Q: The target is the alpha subunit of protocatechuate 3,4-dioxygenase from Alphaproteobacteria.

Target sequence: MTREPQKDGRLKETPSQTAGPYVHIGTAPQSIGREPLPNQPGPVAYDGADSITIEGVIYDGAGEPVRDAMVEFWGADAQGRTGEHGLFGRATSDFKTGEFRFQTVKPGQMKEGLAPRIDFLIFARGINLHLHTRIYFQEDQALVEADPELRRVAPKSRATLIAQRIDGGAKAAYRFDVNLQGENETVFFDV

Starting minibinder: EEVIEFDQAVEALKKSKNYQEFFRKLKEIAPGISDYEGALIYRAATNYLYYGIEPPSKRFRIRR

Backbone model:
Amino acid sequence: MTREPQKDGRLKETPSQTAGPYVHIGTAPQSIGREPLPNQPGPVAYDGADSITIEGVIYDGAGEPVRDAMVEFWGADAQGRTGEHGLFGRATSDFKTGEFRFQTVKPGQMKEGLAPRIDFLIFARGINLHLHTRIYFQEDQALVEADPELRRVAPKSRATLIAQRIDGGAKAAYRFDVNLQGENETVFFDV
Amino acid sequence: EEVIEFDQAVEALKKSKNYQEFFRKLKEIAPGISDYEGALIYRAATNYLYYGIEPPSKRFRIRR
């Protein structure tokens, strides 16, 4: 089980863990004096008929929404293919409500025995370093229970990784709230 | 062990329409690149290109 991305509390670990400055890149490609580029990452990574939305709030240790957070997400396509077939996106939380929202595809299994998942990174001013978690899906409970990459995560803690299906609507929608501290702290992974 | 120079990543980004195309170009340089490594390099390159933010490293070592 992984609770902290920095196991010894150091803030300047390795280049592969760099959070970088917090920037609001998920907005329209209105870059200052630059051409809009189609490769700028945003909250819509996939816009097909089988797209899904994920929304939620990141809560601090006092239970307050973390405003102005940036999140990044990536995962396999619907057939479980990664790499050049995978999806990547970036979103920010609403300053007033703290709500983030993004659109992608429900990923397939990356390989036999692994539950479908989306990798999720969180950057915020109240977090000195980024945090890495994973989003699993409510309908995949049996696969989550059997997933060898969750073997070291206590069963009670696995619940913090499960996005809940929101009823209704034409597109599948999920709720995924994150708790940075406290009794219901979300599981975070090392990089 | 394979290495991607940051300048190569920036050039790949400039020539890519989307993340998938970018990842493919990185994979041509370093076939063993993982999804996490691709996301890291994409973040570094987009931050640099669009906001002038210096990358955490000028070289990225790719592990298989």
């Amino acid at each position: 089980m992984t609770r902290e991305p920095q196991k010894d509390g150091r803030l300047k670990e390795t280049p592969s863990q760099t959070a970088g400055p917090y920037v609001h890149i998920g907005t329209a490609p209105q870059s200052i004096g630059r051409e809009p580029l189609p490769n700028q990452p945003g909250p819509v990574a996939y816009d097909g008929a089988d797209s899904i939305t994920i929304e939620g709030v990141i809560y601090d240790g006092a239970g307050e929404p973390v405003r102005d957070a940036m999140v990044e997400f990536w995962g396999a396509d619907a057939q479980g293919r990664t790499g050049e077939h995978g999806l990547f996106g970036r979103a920010t939380s609403d300053f007033k409500t703290g709500e983030f929202r993004f659109q992608t595809v429900k990923p397939g299994q990356m390989k036999e025995g692994l539950a479908p998942r989306i990798d999720f990174l969180i950057f915020a001013r109240g977090i000195n370093l980024h945090l890495h978690t994973r989003i699993y899906f409510q309908e995949d409970q049996a696969l989550v229970e059997a997933d060898p990459e969750l073997r070291r995560v206590a069963p009670k803690s696995r619940a913090t990784l499960i996005a809940q299906r929101i009823d209704g609507g034409a597109k599948a929608a999920y709720r995924f709230d994150v708790n940075l501290q406290g009794e219901n702290e979300t599981v975070f992974f090392d990089v | 062990e394979e290495v991607i120079e940051f300048d190569q990543a920036v050039e790949a980004l400039k020539k890519s329409k989307n993340y998938q195309e970018f990842f493919r170009k990185l994979k041509e340089i370093a076939p063993g690149i993982s999804d996490y490594e691709g996301a890291l390099i994409y973040r570094a390159a987009t931050n640099y290109l669009y906001y002038g933010i210096e990358p955490p490293s000028k070289r990225f070592r790719i592990r298989r």

A: All structures and binding changes here are computed predictions, not measurements.

Q: In the binder, Lys27 on helix 2 forms a salt bridge with target Glu84. Tyr50 on helix 3 lies against target Leu37 and Gln40 and hydrogen-bonds to Asn39. What does K27V+Y50W do?

A: It scores far below the starting design, which remains the reference. Val27 loses the salt bridge. Trp50 spreads along target Leu37 to Gln40 and bonds to the Pro38 backbone, while binder Tyr42 loses its bond to target Asn39. Either the lost charge or the larger ring could be responsible.

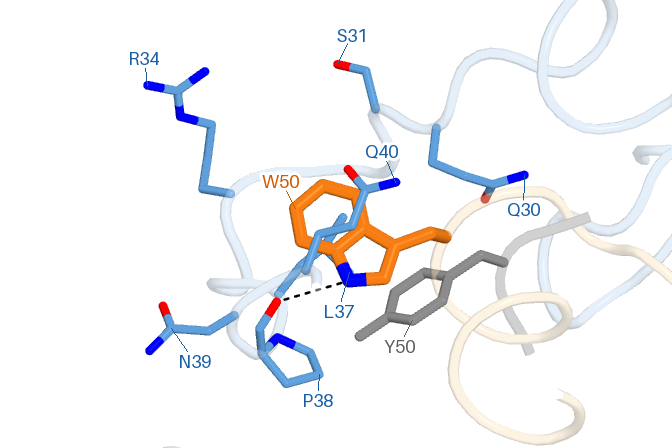
Y50W near target Leu37, Pro38, Asn39 and Gln40, with the old side chain gray, the new one orange and target residues blue. The close-ups each come from a single predicted structure, whose polar contacts are dashed; the text counts only contacts that most of the models share.

Q: Binder Gln20 and Asp35 hydrogen-bond to the backbone of a target loop, at Gly86 and Gly83 respectively. How does Q20M+D35E fare?

A: It is predicted to be strongly deleterious, and no reliable binding arrangement emerges. Methionine cannot replace the amide's hydrogen bond, and glutamate may reach too far.

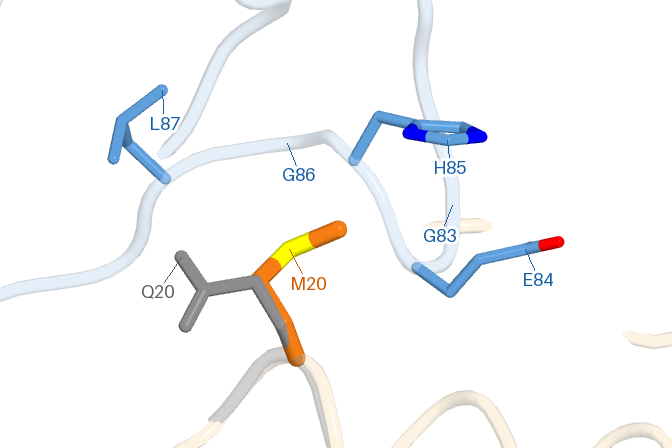
Q20M laid onto the reference pose, beside target Glu84, His85 and Gly86.

Q: Leu13, on binder helix 1, touches target Asn39 and bonds to it through the backbone. What about L13Q+D35F, which also changes that aspartate?

A: This is a much poorer predicted binder, with uncertain placement. Phenylalanine has no polar group for the target loop, a plausible cost, though Gln13 may contribute.

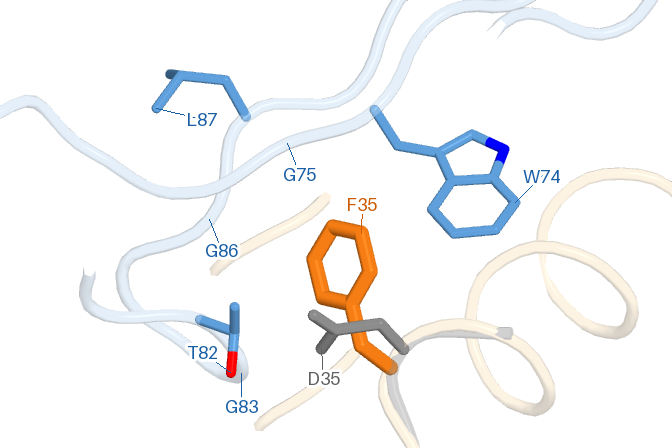
D35F among target Trp74, Thr82 and Gly83.

Q: On helix 3, binder Leu49 has no steady contact, while Tyr50 meets target Leu37, Asn39 and Gln40. And L49Y+Y50F?

A: It is superior by the score and becomes the reference. The binder shifts, and Tyr49 rests on target Arg34 and Leu37, hydrogen-bonding to the Glu35 backbone. Phe50 keeps its packing without the Asn39 bond, and binder Asn47 replaces Thr46 in bonding to target Arg90. Broader coverage of this target stretch may explain the gain.

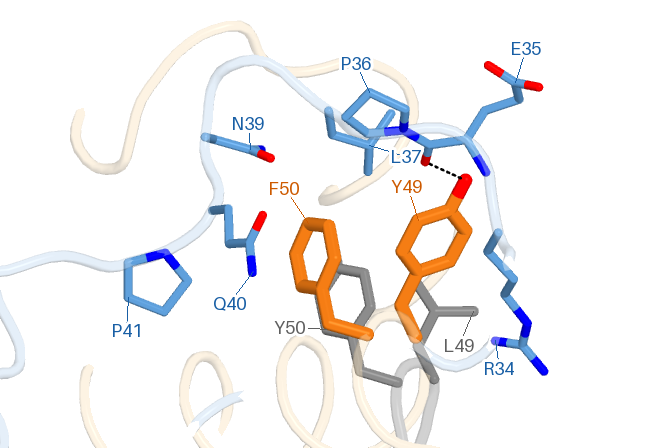
L49Y+Y50F beside target Arg34, Glu35, Leu37 and Gln40.

Q: Neither Leu26 on binder helix 2 nor Ala44 on helix 3 steadily touches the target. Does L26A+A44V matter?

A: It is predicted to stabilize the complex, and both mutations carry forward. Ala26 makes no lasting contact and Val44 only grazes target Gln17, but the binder resettles and its Asp35 gains a hydrogen bond to target Thr82. The benefit may be indirect, through altered helix packing.

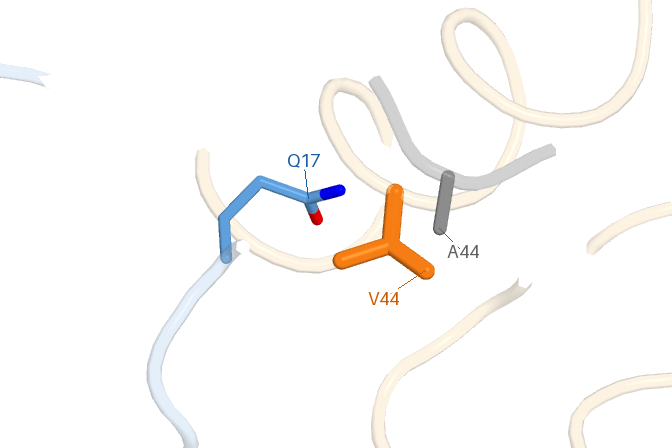
A44V near target Gln17.

Q: Binder Lys27 now only brushes target Glu84, and Tyr36 on helix 3 lies against target Trp74 and Val191. What happens with K27L+Y36Q?

A: The mutant is far inferior by the score. Neither new residue engages the target, and binder Leu13 and Ser16 lose their backbone bonds to target Asn39. The cost may come from the shift of the whole binder.

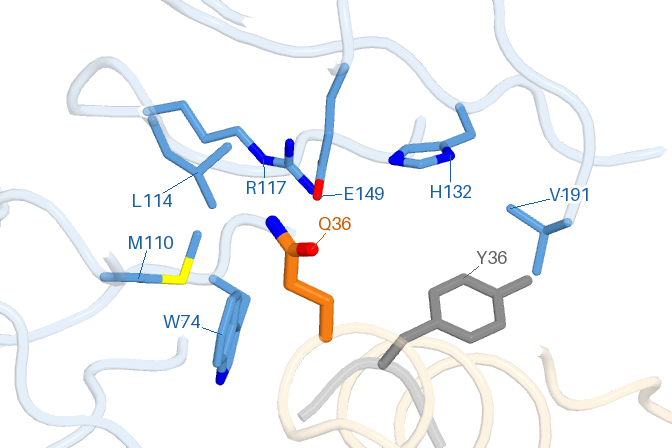
Y36Q near target Trp74, His132 and Val191.

Q: Binder Tyr42, on helix 3, contacts target Phe88 and bonds to the Asn39 backbone. The binder's terminal Arg64 just reaches target Lys12. How about Y42K+R64K?

A: It is predicted to destabilize the complex greatly, leaving no dependable docking. Replacing an interface ring with a flexible, charged chain seems a likelier cause than the conservative terminal change.

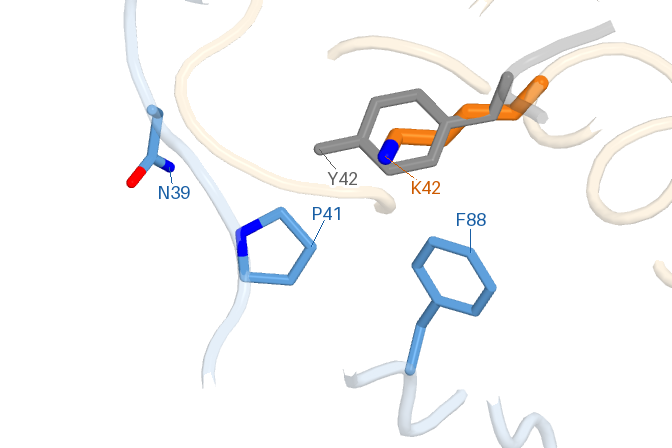
Y42K beside target Asn39, Pro41 and Phe88.

Q: Arg24 on binder helix 2 grazes target Glu84, and Leu40 on helix 3 has no steady partner. What does R24Y+L40R give?

A: It is predicted to be neutral, so the reference stays. Tyr24 also grazes Glu84, and Arg40 finds no partner. Contacts appear elsewhere, including binder Lys27's salt bridge to target Glu84, without a net benefit.

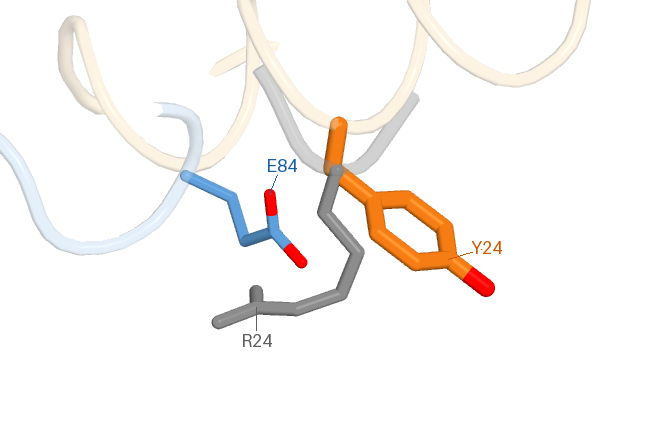
R24Y next to target Glu84.

Q: In the binder's tail, Gly52 lightly touches target Ile32 and Arg34, and Pro56 rests on target Ser16. And G52S+P56F?

A: It scores far below the reference. Neither replacement holds a contact, the pose moves, and binder Asn47 and Tyr48 lose their bonds to target Arg90 and Arg34. Glycine and proline have unusual backbone preferences, which may help position the tail.

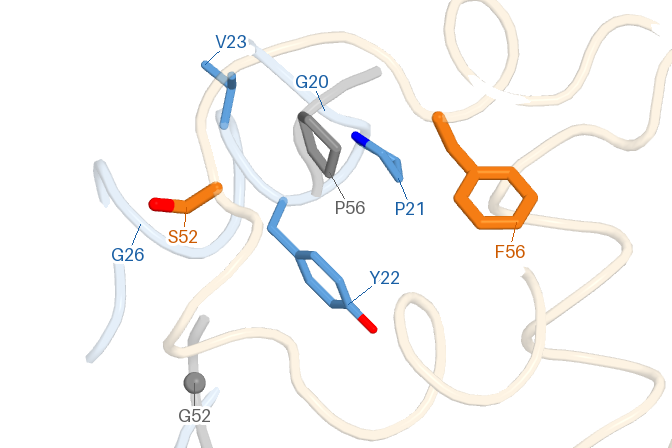
G52S+P56F, with the reference binder laid onto the new pose, near target Pro21, Tyr22 and Val23.

Q: Binder Ile33 sits in a loop without steady target contact, while Ala39 on helix 3 nestles against target Trp74 and Phe88. What follows from I33L+A39P?

A: A better predicted binder, and the new reference. Leu33 stays unengaged, Pro39 meets the same two rings, and in the shifted pose binder Arg24 forms a salt bridge with target Glu84. Proline often disrupts helices, but near this helix's start it may be tolerated while offering more nonpolar surface.

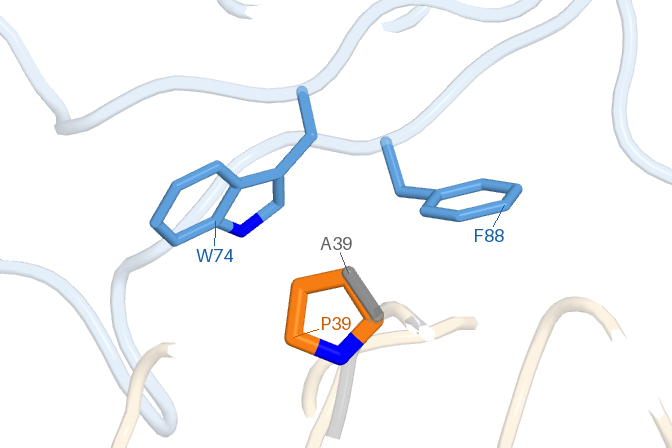
A39P against target Trp74 and Phe88.

Q: Binder Tyr36 still leans on target Trp74, and binder Leu40 remains without a partner. What about Y36E+L40E?

A: The pair is predicted to be beneficial and joins the reference. Glu36 has no stable contact, and Glu40 only skims target Arg3. As the binder moves, its Ile53 meets target Tyr22 and its Arg24 loses the salt bridge. Longer-range electrostatics might help, but the contacts do not clearly explain the gain.

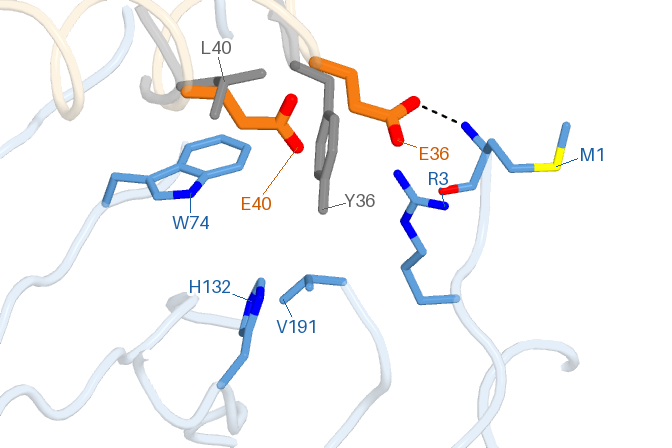
Y36E+L40E near target Arg3 and Trp74.

Q: Binder Pro39 faces target Trp74 and Phe88, and Phe50 now covers target Leu37, Asn39, Gln40 and Pro41. What if P39A+F50Y restores the original residues?

A: The result is far inferior by the score. Ala39 retains both partners, but Tyr50 loses target Asn39, as does the backbone of binder Leu13. The smaller alanine, the added hydroxyl or both may loosen the fit.

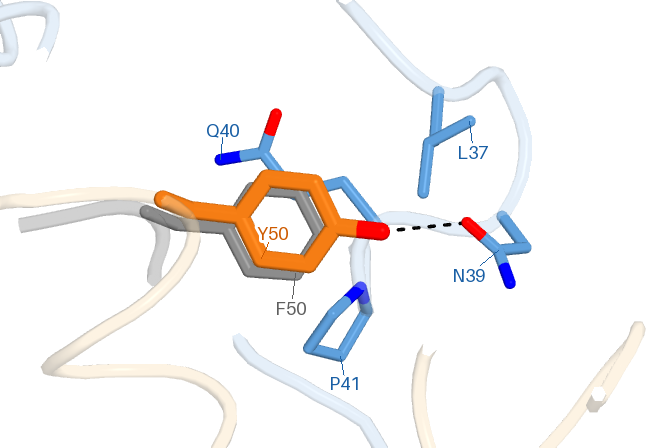
F50Y among target Leu37, Asn39, Gln40 and Pro41.

Q: On binder helix 2, Tyr19 contacts target Gly86 and Phe88, while Gln20 lies along target Glu84 and His85 and bonds to Gly86. How does Y19V+Q20N do?

A: It is predicted to be strongly deleterious, and the binder cannot be placed reliably. Both side chains become shorter and may no longer reach the loop.

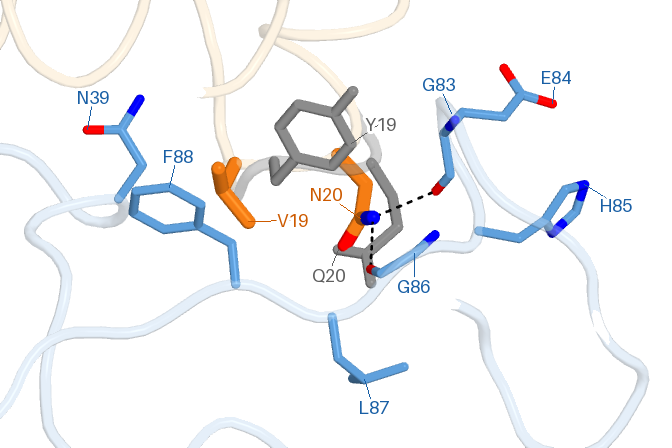
Y19V+Q20N beside target Glu84, His85, Gly86 and Phe88.

Q: Binder Thr46, a helical turn from Phe50, shares its contact with target Pro41. What does T46F+F50Y do?

A: It scores far below the reference. Phe46 reaches target Gln40, Pro41 and Arg90, and Tyr50 bonds to the target's Leu37 backbone, but binder Tyr51 loses target Gln40 and Met70. The added bulk may displace useful neighbors.

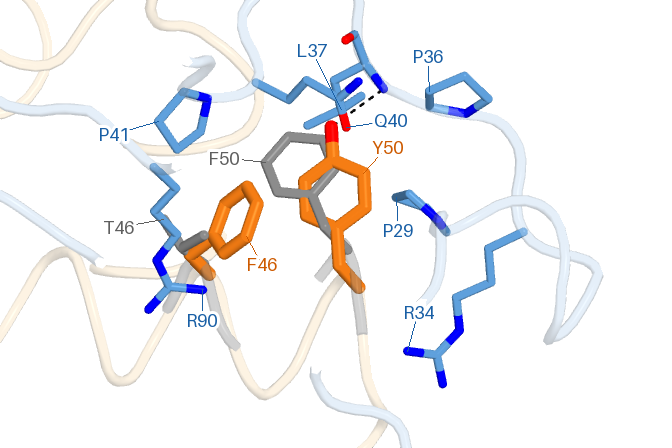
T46F+F50Y near target Leu37, Gln40, Pro41 and Arg90.

Q: Binder Asp35 hydrogen-bonds to target Thr82 and Gly83, and Tyr42 spans target Pro41 and Phe88. And D35T+Y42L?

A: It is a much poorer predicted binder, with no trustworthy arrangement. Threonine may not reproduce the carboxylate's bonds, and leucine lacks the broad ring, but their effects cannot be separated.

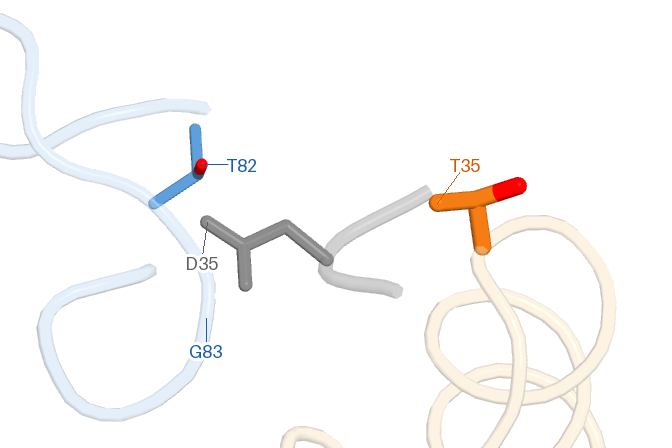
D35T laid onto the reference pose, beside target Thr82 and Gly83.

Q: Tyr51, ending binder helix 3, touches target Ala28 and Met70 and bonds to Gln40. Binder Tyr19 sits on target Gly86 and Phe88. What about Y19L+Y51I?

A: It is predicted to destabilize the complex severely, and its docking is unresolved. Both replacements are hydrophobic, suggesting that at least one site needs tyrosine's shape or hydroxyl.

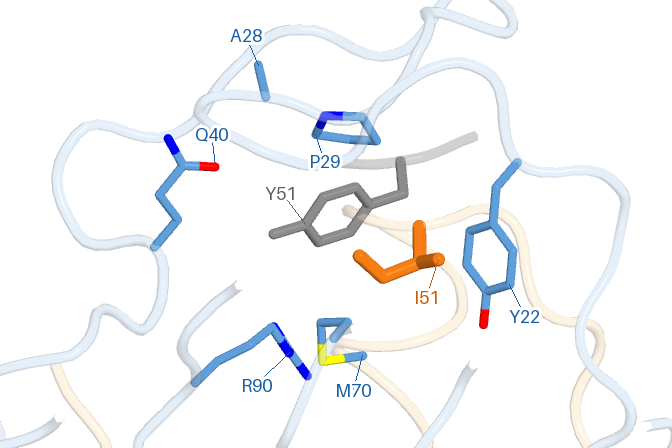
Y51I among target Ala28, Gln40 and Met70.

Q: Binder Glu36 has no steady contact, while Phe50 covers target Leu37 and Asn39 to Pro41. How does E36Y+F50Y compare?

A: It scores below the reference. Tyr36 contacts target Trp74 and Met110, and Tyr50 bonds to the target backbone from Pro38 to Gln40. However, binder Leu13 and Ser16 lose their bonds to target Asn39, which may outweigh those additions.

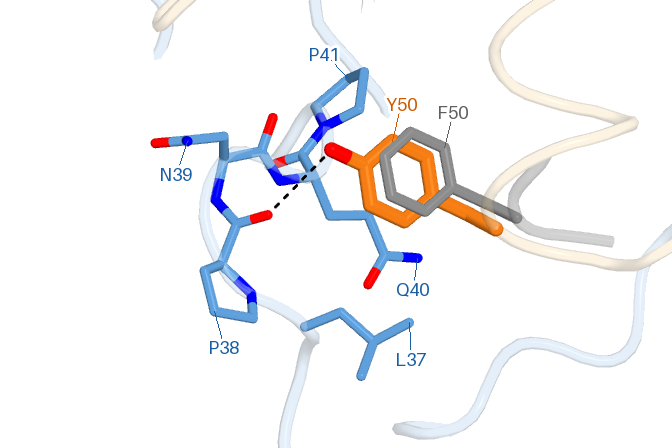
F50Y beside the target stretch from Leu37 to Pro41.

Q: Which design is best overall?

A: The one carrying L26A+I33L+Y36E+A39P+L40E+A44V+L49Y+Y50F. It scores far above the start, with a confidently predicted interface.

Its sequence: EEVIEFDQAVEALKKSKNYQEFFRKAKEIAPGLSDEEGPEIYRVATNYYFYGIEPPSKRFRIRR

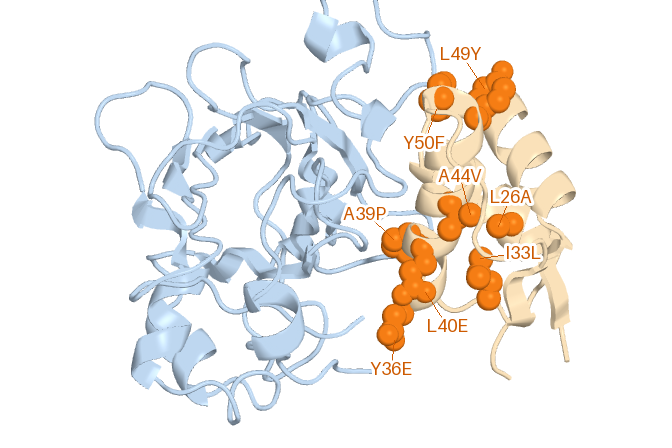
The final complex, with the target pale blue, the binder pale orange and side chains that differ from the start as orange spheres.

Q: What does this target want from a binder?

A: The predictions favor polar groups of the right reach along the target loop from Thr82 to Gly86, supplied by binder Gln20 and Asp35. They favor rings around target Trp74 and Phe88, supplied by Tyr19, Pro39 and Tyr42. Binder Phe50 and Tyr51 cover the region around target Gln40, while the backbones of binder Leu13 and Ser16 hold target Asn39. Binder Arg43 pairs with target Glu72, and Asn47 with target Arg90, though no mutant tests either.

The predictions disfavor replacing binder Gln20 or Asp35, trading interface tyrosines for aliphatic residues, enlarging Thr46 or Phe50, making Lys27 hydrophobic, and swapping out Gly52 and Pro56. Because the mutations come in pairs, each single-position preference remains an inference.